Fitting a minibinder to a Sphingomonas PqqD family protein

A surface built from strands and loops asks a binder to meet several kinds of chemistry at once. On this PqqD family protein from an unclassified Sphingomonas, nonpolar side chains lie among acidic residues and exposed backbone groups. Covering the former releases water favorably, while burying the latter without partners carries a cost.

The target sequence, which may be one domain of the protein, is: MTQTIAAETLLSASPDAIMSDVDGEIMLICVTSGRYYGLDAVGSEIWRRLQEPIRFADLAQALKSHFRGDGSIIEREASDFVSKLADRGLVTSA

The starting design, an 83-residue minibinder, is: SKEEVLERLERNATRLAILYRETGDPVVHRILRSFFKLLRETAGMSEEELARRLEELEAEIARNIPGFEEAEEYRYSSSFGEQ

This is the structural model for those sequences.
């Protein structure tokens, strides 16, 4: 199921997510679950922008400026990805 | 079994991640990055190759993070021995 992130939701990387850049792609481990994840190039770009608190609307706008493509698709894919990270304890919201 | 070796790999990676969060030590992070690289490659490996690669990383821990296993064992023993 696709979750929609409200535009004003403030997002940031969880302190429980420990990351490393492995050959240009980000790898993560959640220290509370012990699960690890590899991010592709798009996911890595999103993750870099979550290192400081950012509103979803601002994140989406930054991604639309960074990537070529349909802005509605970019925004929907960003919302889906961030929702998956939040479900895994890797992103916090306020 | 390959499962058992993978579990050992994952536990060490988690312990290194916790240590890095606690210390900020770049040597710990460099070794953690090597663990991440191995984790990414496991699906195509035999048990023997995975074990060999993991043993190499564990040797790197021993060379560069003195007390990694000893600190854990001491804390564990102290908790039980005092109760």

All structures and binding effects described here are computed, and experiments would be needed to confirm them.

The binder presents two helices to the target. Helix 1 runs past the target's Tyr36, Ile18, Val31 and Asp16, while helix 2 covers the stretch from Met19 to Ile29 and also reaches Tyr36. Each candidate is made from the running best, initially the starting design, and compared with it.

1. The first candidate changes the binder's Glu82 to Arg, at a loop position with no lasting target contact. In this variant, predicted recognition of the target is about equal to that of the running best. Arg82 also finds no partner, so the reversed charge probably has little to act on. The change is not kept.

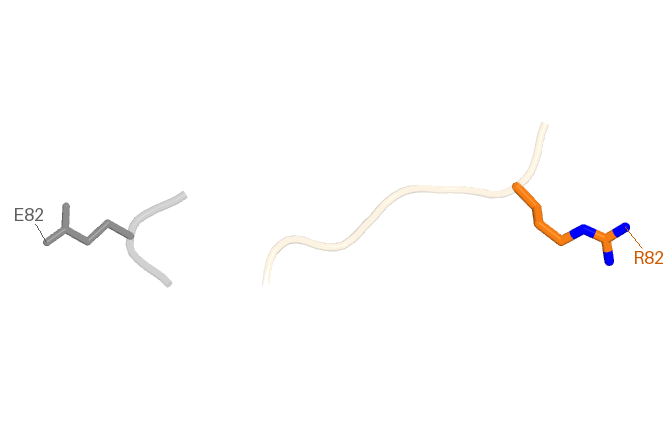
Glu82 to Arg, with the old binder laid onto the new pose and no target residue near enough to draw; close-ups show old side chains in gray, new ones in orange and target residues in blue. These views use one predicted model apiece and draw its polar contacts as dashes; the discussion ignores those that don't recur across predictions.

2. In helix 2, Leu32, which grazes the target's Ile18, is changed to Val. After this change, the computed affinity is much lower. Val32 makes no stable target contact, although the binder's Thr14 now meets the target's Gly34. Valine is shorter and less suited to a helix, so the loss may reflect poorer support within the binder as well as reduced reach. Leu32 stays.

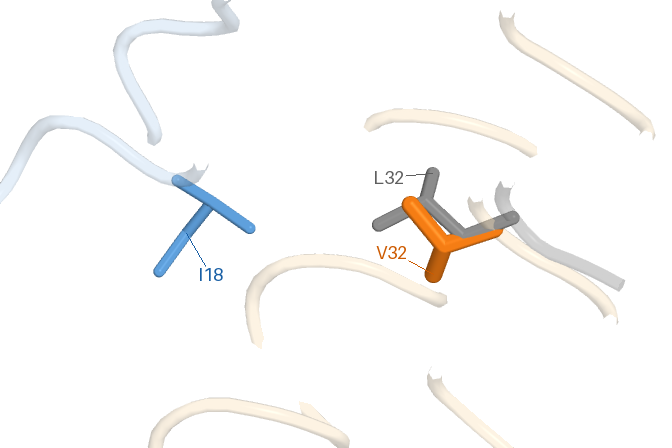
Leu32 to Val, shown with the target's Ile18.

3. This candidate combines Thr14 to Arg with Arg33 to Ser. Thr14 only brushes the target's Ile29 and Gly34, and Arg33 rests against its Ser20. With both changes, predicted binding holds steady. Arg14 lies against Ile29 and Gly34 and hydrogen-bonds to the backbone of Val31 and Thr32, while Ser33 hydrogen-bonds to Ser20. The changes could each be neutral or could offset one another, and neither is kept.

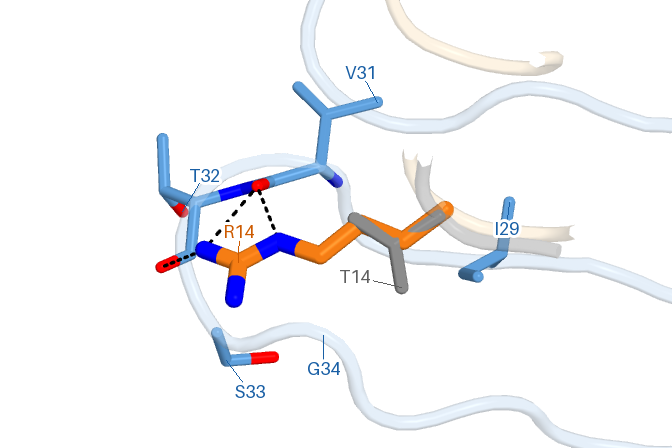
Thr14 to Arg, shown with the target's Ile29, Val31, Thr32, Ser33 and Gly34.

4. Lys37, which leans on the target's Val22 from helix 2, is changed to Trp. Once this change is made, the modelled interaction is essentially preserved. Trp37 touches both Val22 and Asp23, and the binder's Phe36 also reaches Val22. The added contact brings no clear benefit, perhaps because this position lies at the rim of the site. Lys37 remains.

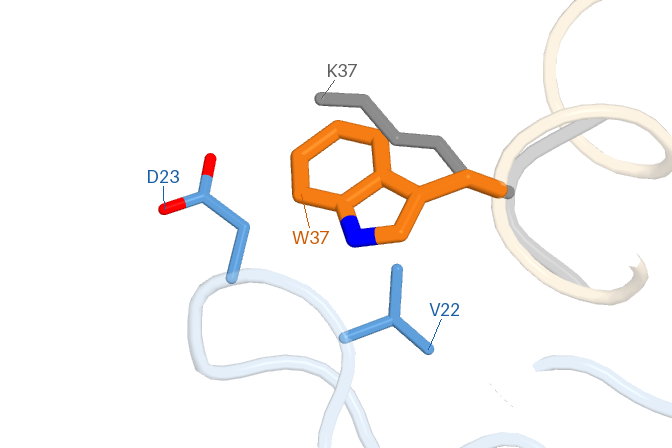
Lys37 to Trp, shown with the target's Val22 and Asp23.

5. In helix 1, Glu10 lies against the target's Tyr36 and is changed to Phe. In the Phe10 variant, predicted recognition is far poorer than in the running best. Phe10 still contacts Tyr36 and hydrogen-bonds to it through the binder's backbone, so the contacts do not explain the loss. Pairing two aromatic rings is no guarantee of a better fit, and Glu10 is retained.

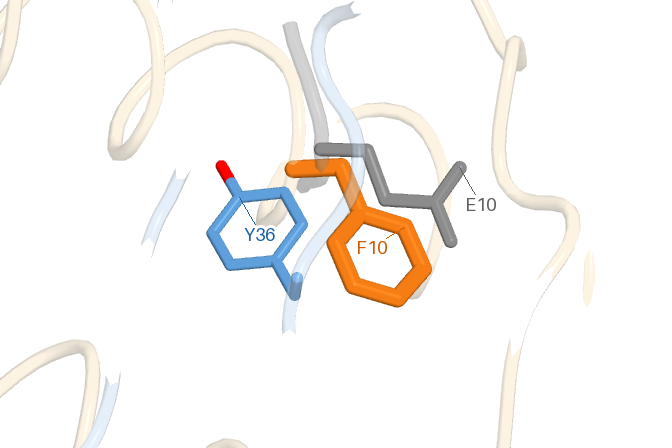
Glu10 to Phe, shown with the target's Tyr36.

6. Arg21 of helix 1, which forms a salt bridge with the target's Asp16 and touches Ile18 and Val31, is changed to Lys. After this change, the predicted affinity is higher. Lys21 keeps the contacts with Ile18 and Val31 and adds Pro15, although the salt bridge is absent from this model. Its slimmer side chain may settle more easily among these nonpolar neighbors in this design. The candidate becomes the running best.

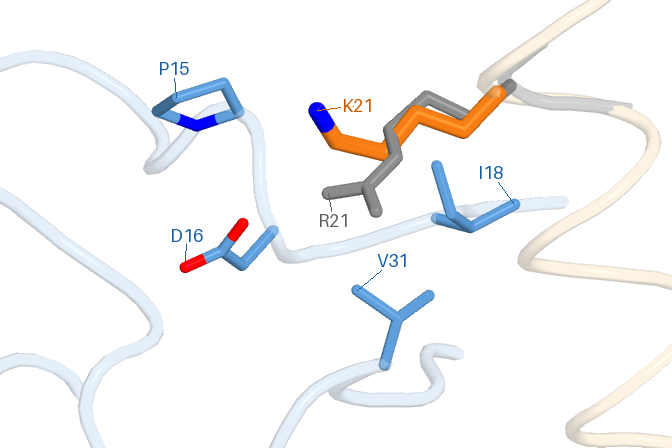
Arg21 to Lys, shown with the target's Pro15, Asp16, Ile18 and Val31.

7. The binder's His29 hydrogen-bonds to the backbone of the target's Met19 and sits against Ser20; it is changed to Glu. With Glu29, modelled binding weakens sharply. The hydrogen bond disappears, Glu29 hardly reaches Ser20, and the binder's Arg33 loses its contact with that serine. A carboxylate cannot donate a hydrogen bond as histidine can, which may leave the edge of the target strand unsatisfied. His29 stays.

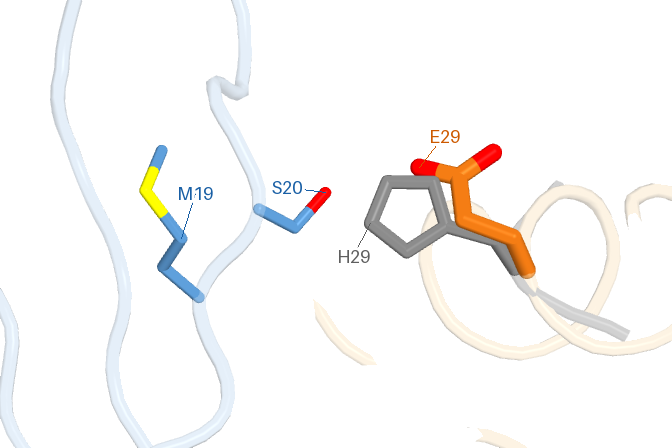
His29 to Glu, shown with the target's Met19 and Ser20.

8. Here Lys21 to Asn is paired with Arg33 to Gln. Lys21 touches the target's Pro15, Ile18 and Val31, while Arg33 lies against Ser20 and now hydrogen-bonds to it. Once both changes are made, the predicted interaction is severely undermined. The binder cannot be placed reliably, so no new contacts can be assigned. Shorter side chains and the loss of positive charge near an acidic surface are plausible causes, but neither change can be singled out. Both are discarded.

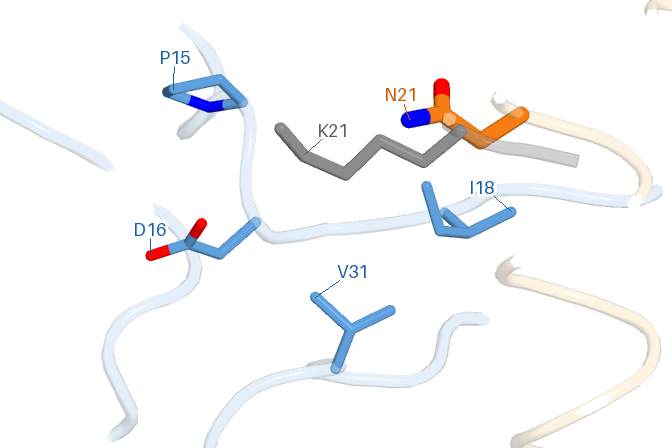
Lys21 to Asn, shown with the target's Pro15, Asp16, Ile18 and Val31.

9. Thr14, still in only glancing contact with the target's Ile29 and Gly34, is changed to Leu. In the Leu14 variant, predicted recognition is improved over the running best. Leu14 settles against Ile29, Val31 and Gly34. A longer side chain probably fills space that threonine leaves open, particularly beside a glycine, and leucine also favors a helix. This candidate becomes the running best.

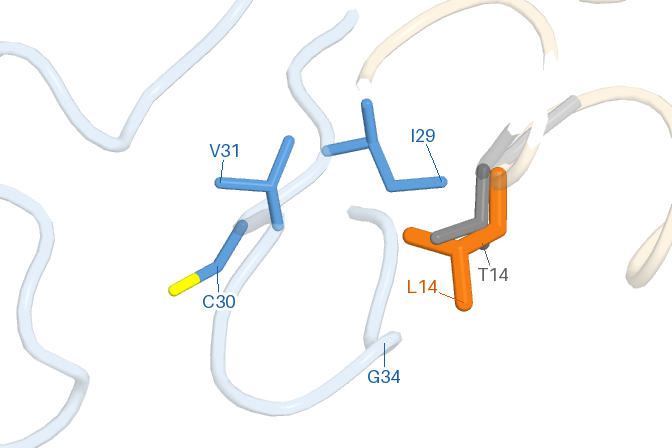
Thr14 to Leu, shown with the target's Ile29, Cys30, Val31 and Gly34.

10. In helix 4, Tyr74 has no persistent contact with the target and is changed to Pro. After this change, the computed affinity is about the same. Pro74 likewise stays clear of the target. Proline often disturbs helices, but any disturbance here seems not to reach the binding face. The change is not carried forward.

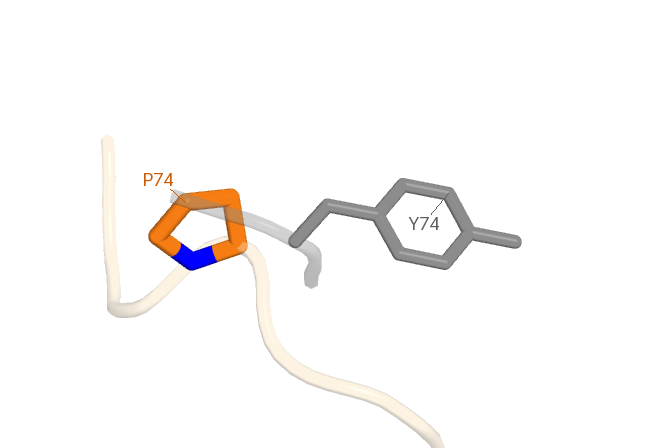
Tyr74 to Pro, with no target residue near enough to draw.

11. This candidate joins Ala13 to Met with Arg33 to His. Ala13 just reaches the target's Ile29, and Arg33 rests on its Ser20. With the two changes, predicted binding improves. Met13 lies against Ile29, while His33 hydrogen-bonds to Ser20 and touches Val22. Elsewhere, the binder's Tyr20 gains contact with Ile18, and Lys37 loses a salt bridge to Asp23 seen in the preceding running best. Fuller coverage of nonpolar side chains may explain the gain, though the credit cannot be divided. Both changes enter the running best.

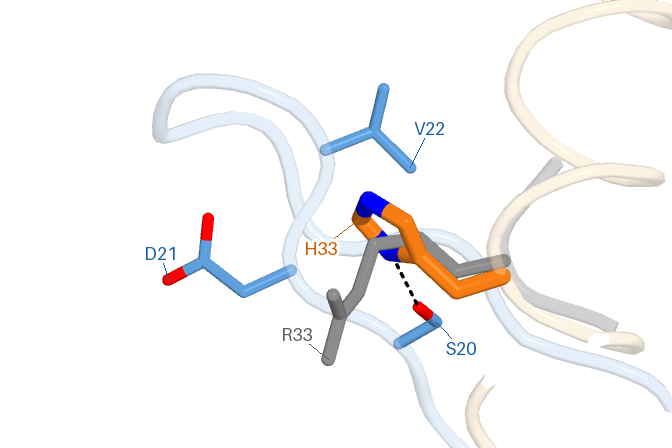
Arg33 to His, shown with the target's Ser20, Asp21 and Val22.

12. Lys37 to Glu is combined with Glu82 to Asn. Lys37 touches the target's Val22, whereas Glu82 has no regular partner. Once these changes are made, the modelled interaction remains much as in the running best. Glu37 only skims Val22, and Asn82 lightly meets the target's Thr32. Together with the earlier substitutions at these positions, this suggests that neither contributes much. Neither change is kept.

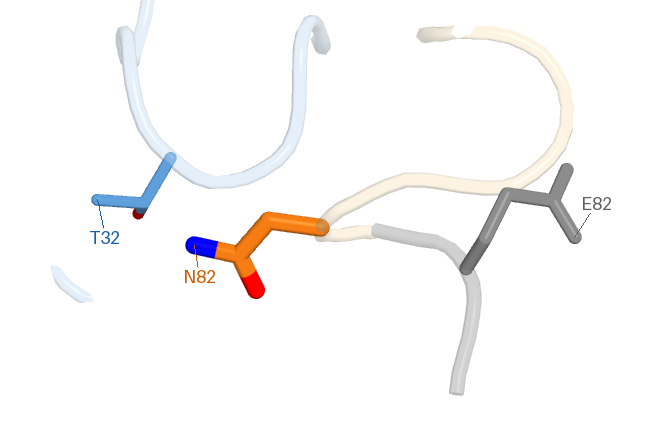
Glu82 to Asn, shown with the target's Thr32 and with the old binder laid onto the new pose.

13. The next candidate returns Lys21 to Arg. In the running best, Lys21 touches the target's Pro15, Asp16, Ile18 and Val31 and now forms a salt bridge with Asp16. In the Arg21 variant, predicted recognition is about equal to that of the running best. Arg21 keeps the salt bridge and the nonpolar contacts, and hydrogen-bonds to the backbone of Pro15. Lysine's earlier advantage therefore seems to depend on the rest of the binder, and either long, basic side chain serves here. Lys21 stays.

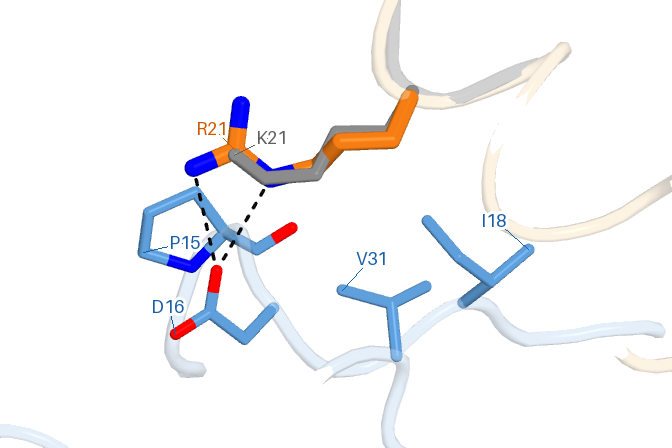
Lys21 to Arg, shown with the target's Pro15, Asp16, Ile18 and Val31.

14. Arg40 of helix 2 is changed to Val. The arginine forms salt bridges with the target's Asp23 and Glu25, hydrogen-bonds to the backbone of Val22, and lies against Val22 and Met27. After this change, the predicted affinity is roughly the same. Val40 retains only the contact with Met27. Salt bridges near solvent often barely repay the cost of removing water from their charges, which may explain why these are dispensable. The running best keeps Arg40.

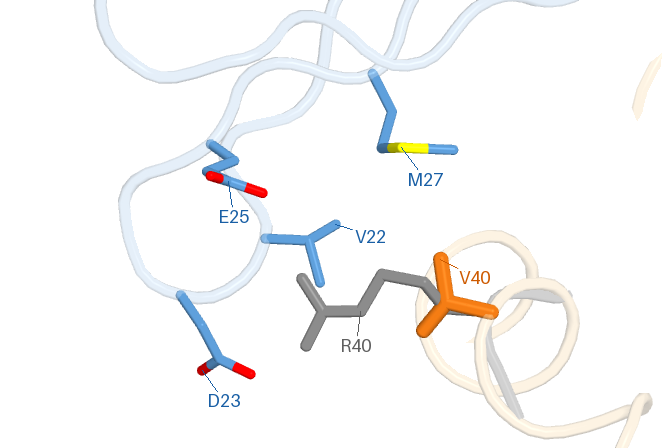
Arg40 to Val, shown with the target's Val22, Asp23, Glu25 and Met27.

15. Leu14, which sits against the target's Ile29, Val31 and Gly34, is changed to His. With His14, computed binding holds steady. The histidine touches Val31 and Gly34 and hydrogen-bonds to the backbone of Val31, while the binder's Ala17 picks up contact with Ile29. The position apparently accepts a polar residue that fills the space and finds a backbone partner. Leu14 is retained.

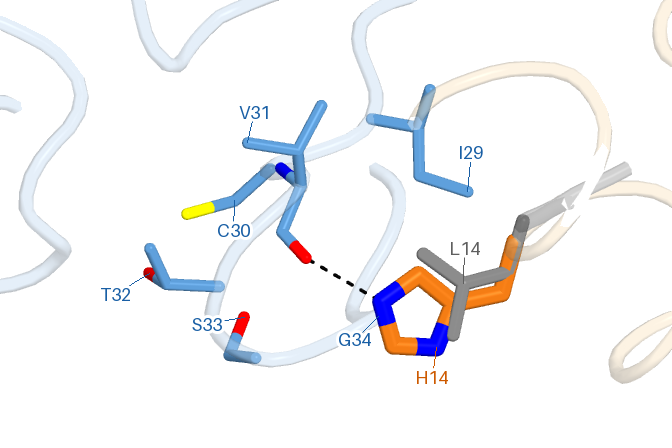
Leu14 to His, shown with the target's Ile29, Cys30, Val31, Thr32, Ser33 and Gly34.

16. In helix 1, Ala17 rests against the target's Ile18 and is changed to His. Once this change is made, the predicted interaction is greatly undermined. No dependable placement of the binder emerges, leaving the new contacts unknown. The helix probably approaches the target so closely here that a ring cannot fit where a methyl group does. Ala17 stays.

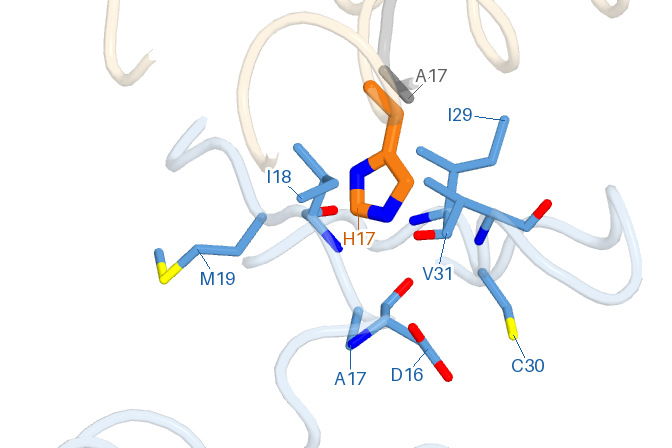
Ala17 to His, with the variant laid onto the earlier design's pose, shown with the target's Asp16, Ala17, Ile18, Met19, Ile29, Cys30 and Val31.

17. The binder's Ile18, which touches the target's Val31, is changed to Pro. In the Pro18 variant, predicted recognition is much poorer than in the running best. Pro18 still meets Val31 and the binder's Ala17 gains Ile29, but Met13 loses Ile29 and Leu14 loses Val31. Proline lacks the amide hydrogen that a helix uses for backbone bonding, so it probably distorts helix 1 and displaces these neighbors. The change is discarded.

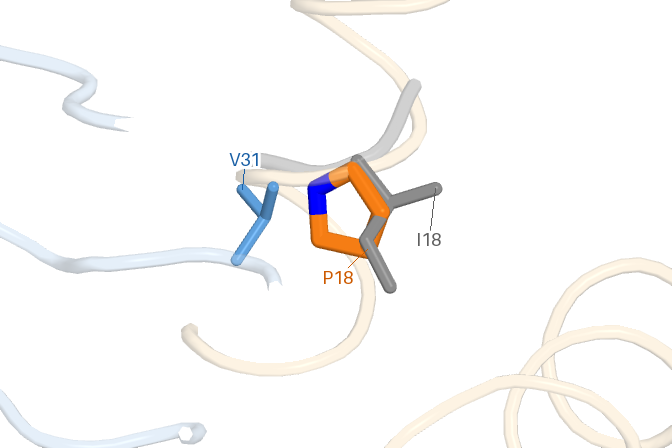
Ile18 to Pro, shown with the target's Val31.

The best design overall is candidate 11, which carries Ala13 to Met, Thr14 to Leu, Arg21 to Lys and Arg33 to His. It is predicted to bind far better than the starting design, and its interface is modelled with confidence.

Its sequence is: SKEEVLERLERNMLRLAILYKETGDPVVHRILHSFFKLLRETAGMSEEELARRLEELEAEIARNIPGFEEAEEYRYSSSFGEQ

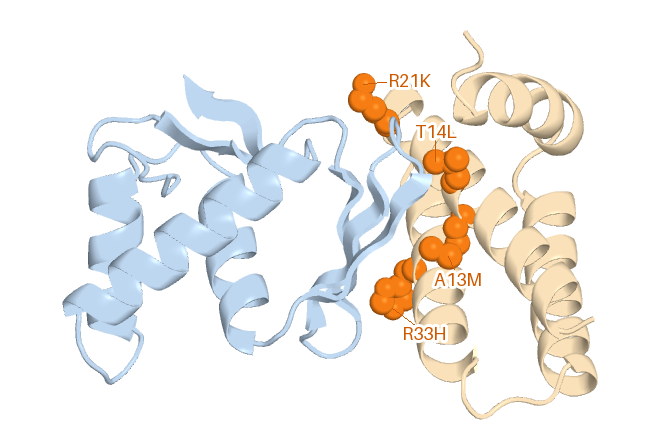
The final complex, with the target in pale blue, the binder in pale orange and the side chains that differ from the start as orange spheres.

The predictions favor a binder whose first helix fits closely over the target's Ile18, Ile29 and Val31. They support a small residue at binder position 17, a space-filling Leu or His at 14, Ile at 18, and a long, basic side chain at 21 beside the target's Asp16. Glu is preferred to Phe at position 10, next to the target's Tyr36.

On helix 2, they favor His29 as a hydrogen-bonding partner for the target's Met19 backbone, and Leu over Val at 32. His33, against the target's Ser20 and Val22, is supported only in combination with Met13 on helix 1. Phe36 covers the target's Ser20, Met27, Leu28 and Ile29, and Leu39 meets its Tyr36, but neither is tested by substitution. Binder positions 37, 40, 74 and 82 tolerate the changes tried.

The features predicted to be worth avoiding are bulk at position 17, proline within the contacting stretch of helix 1, a carboxylate at 29, Phe at 10, Val at 32, and Asn21 together with Gln33. In these models, a close fit along the target's strands appears to matter more than extra contacts or salt bridges at the rim.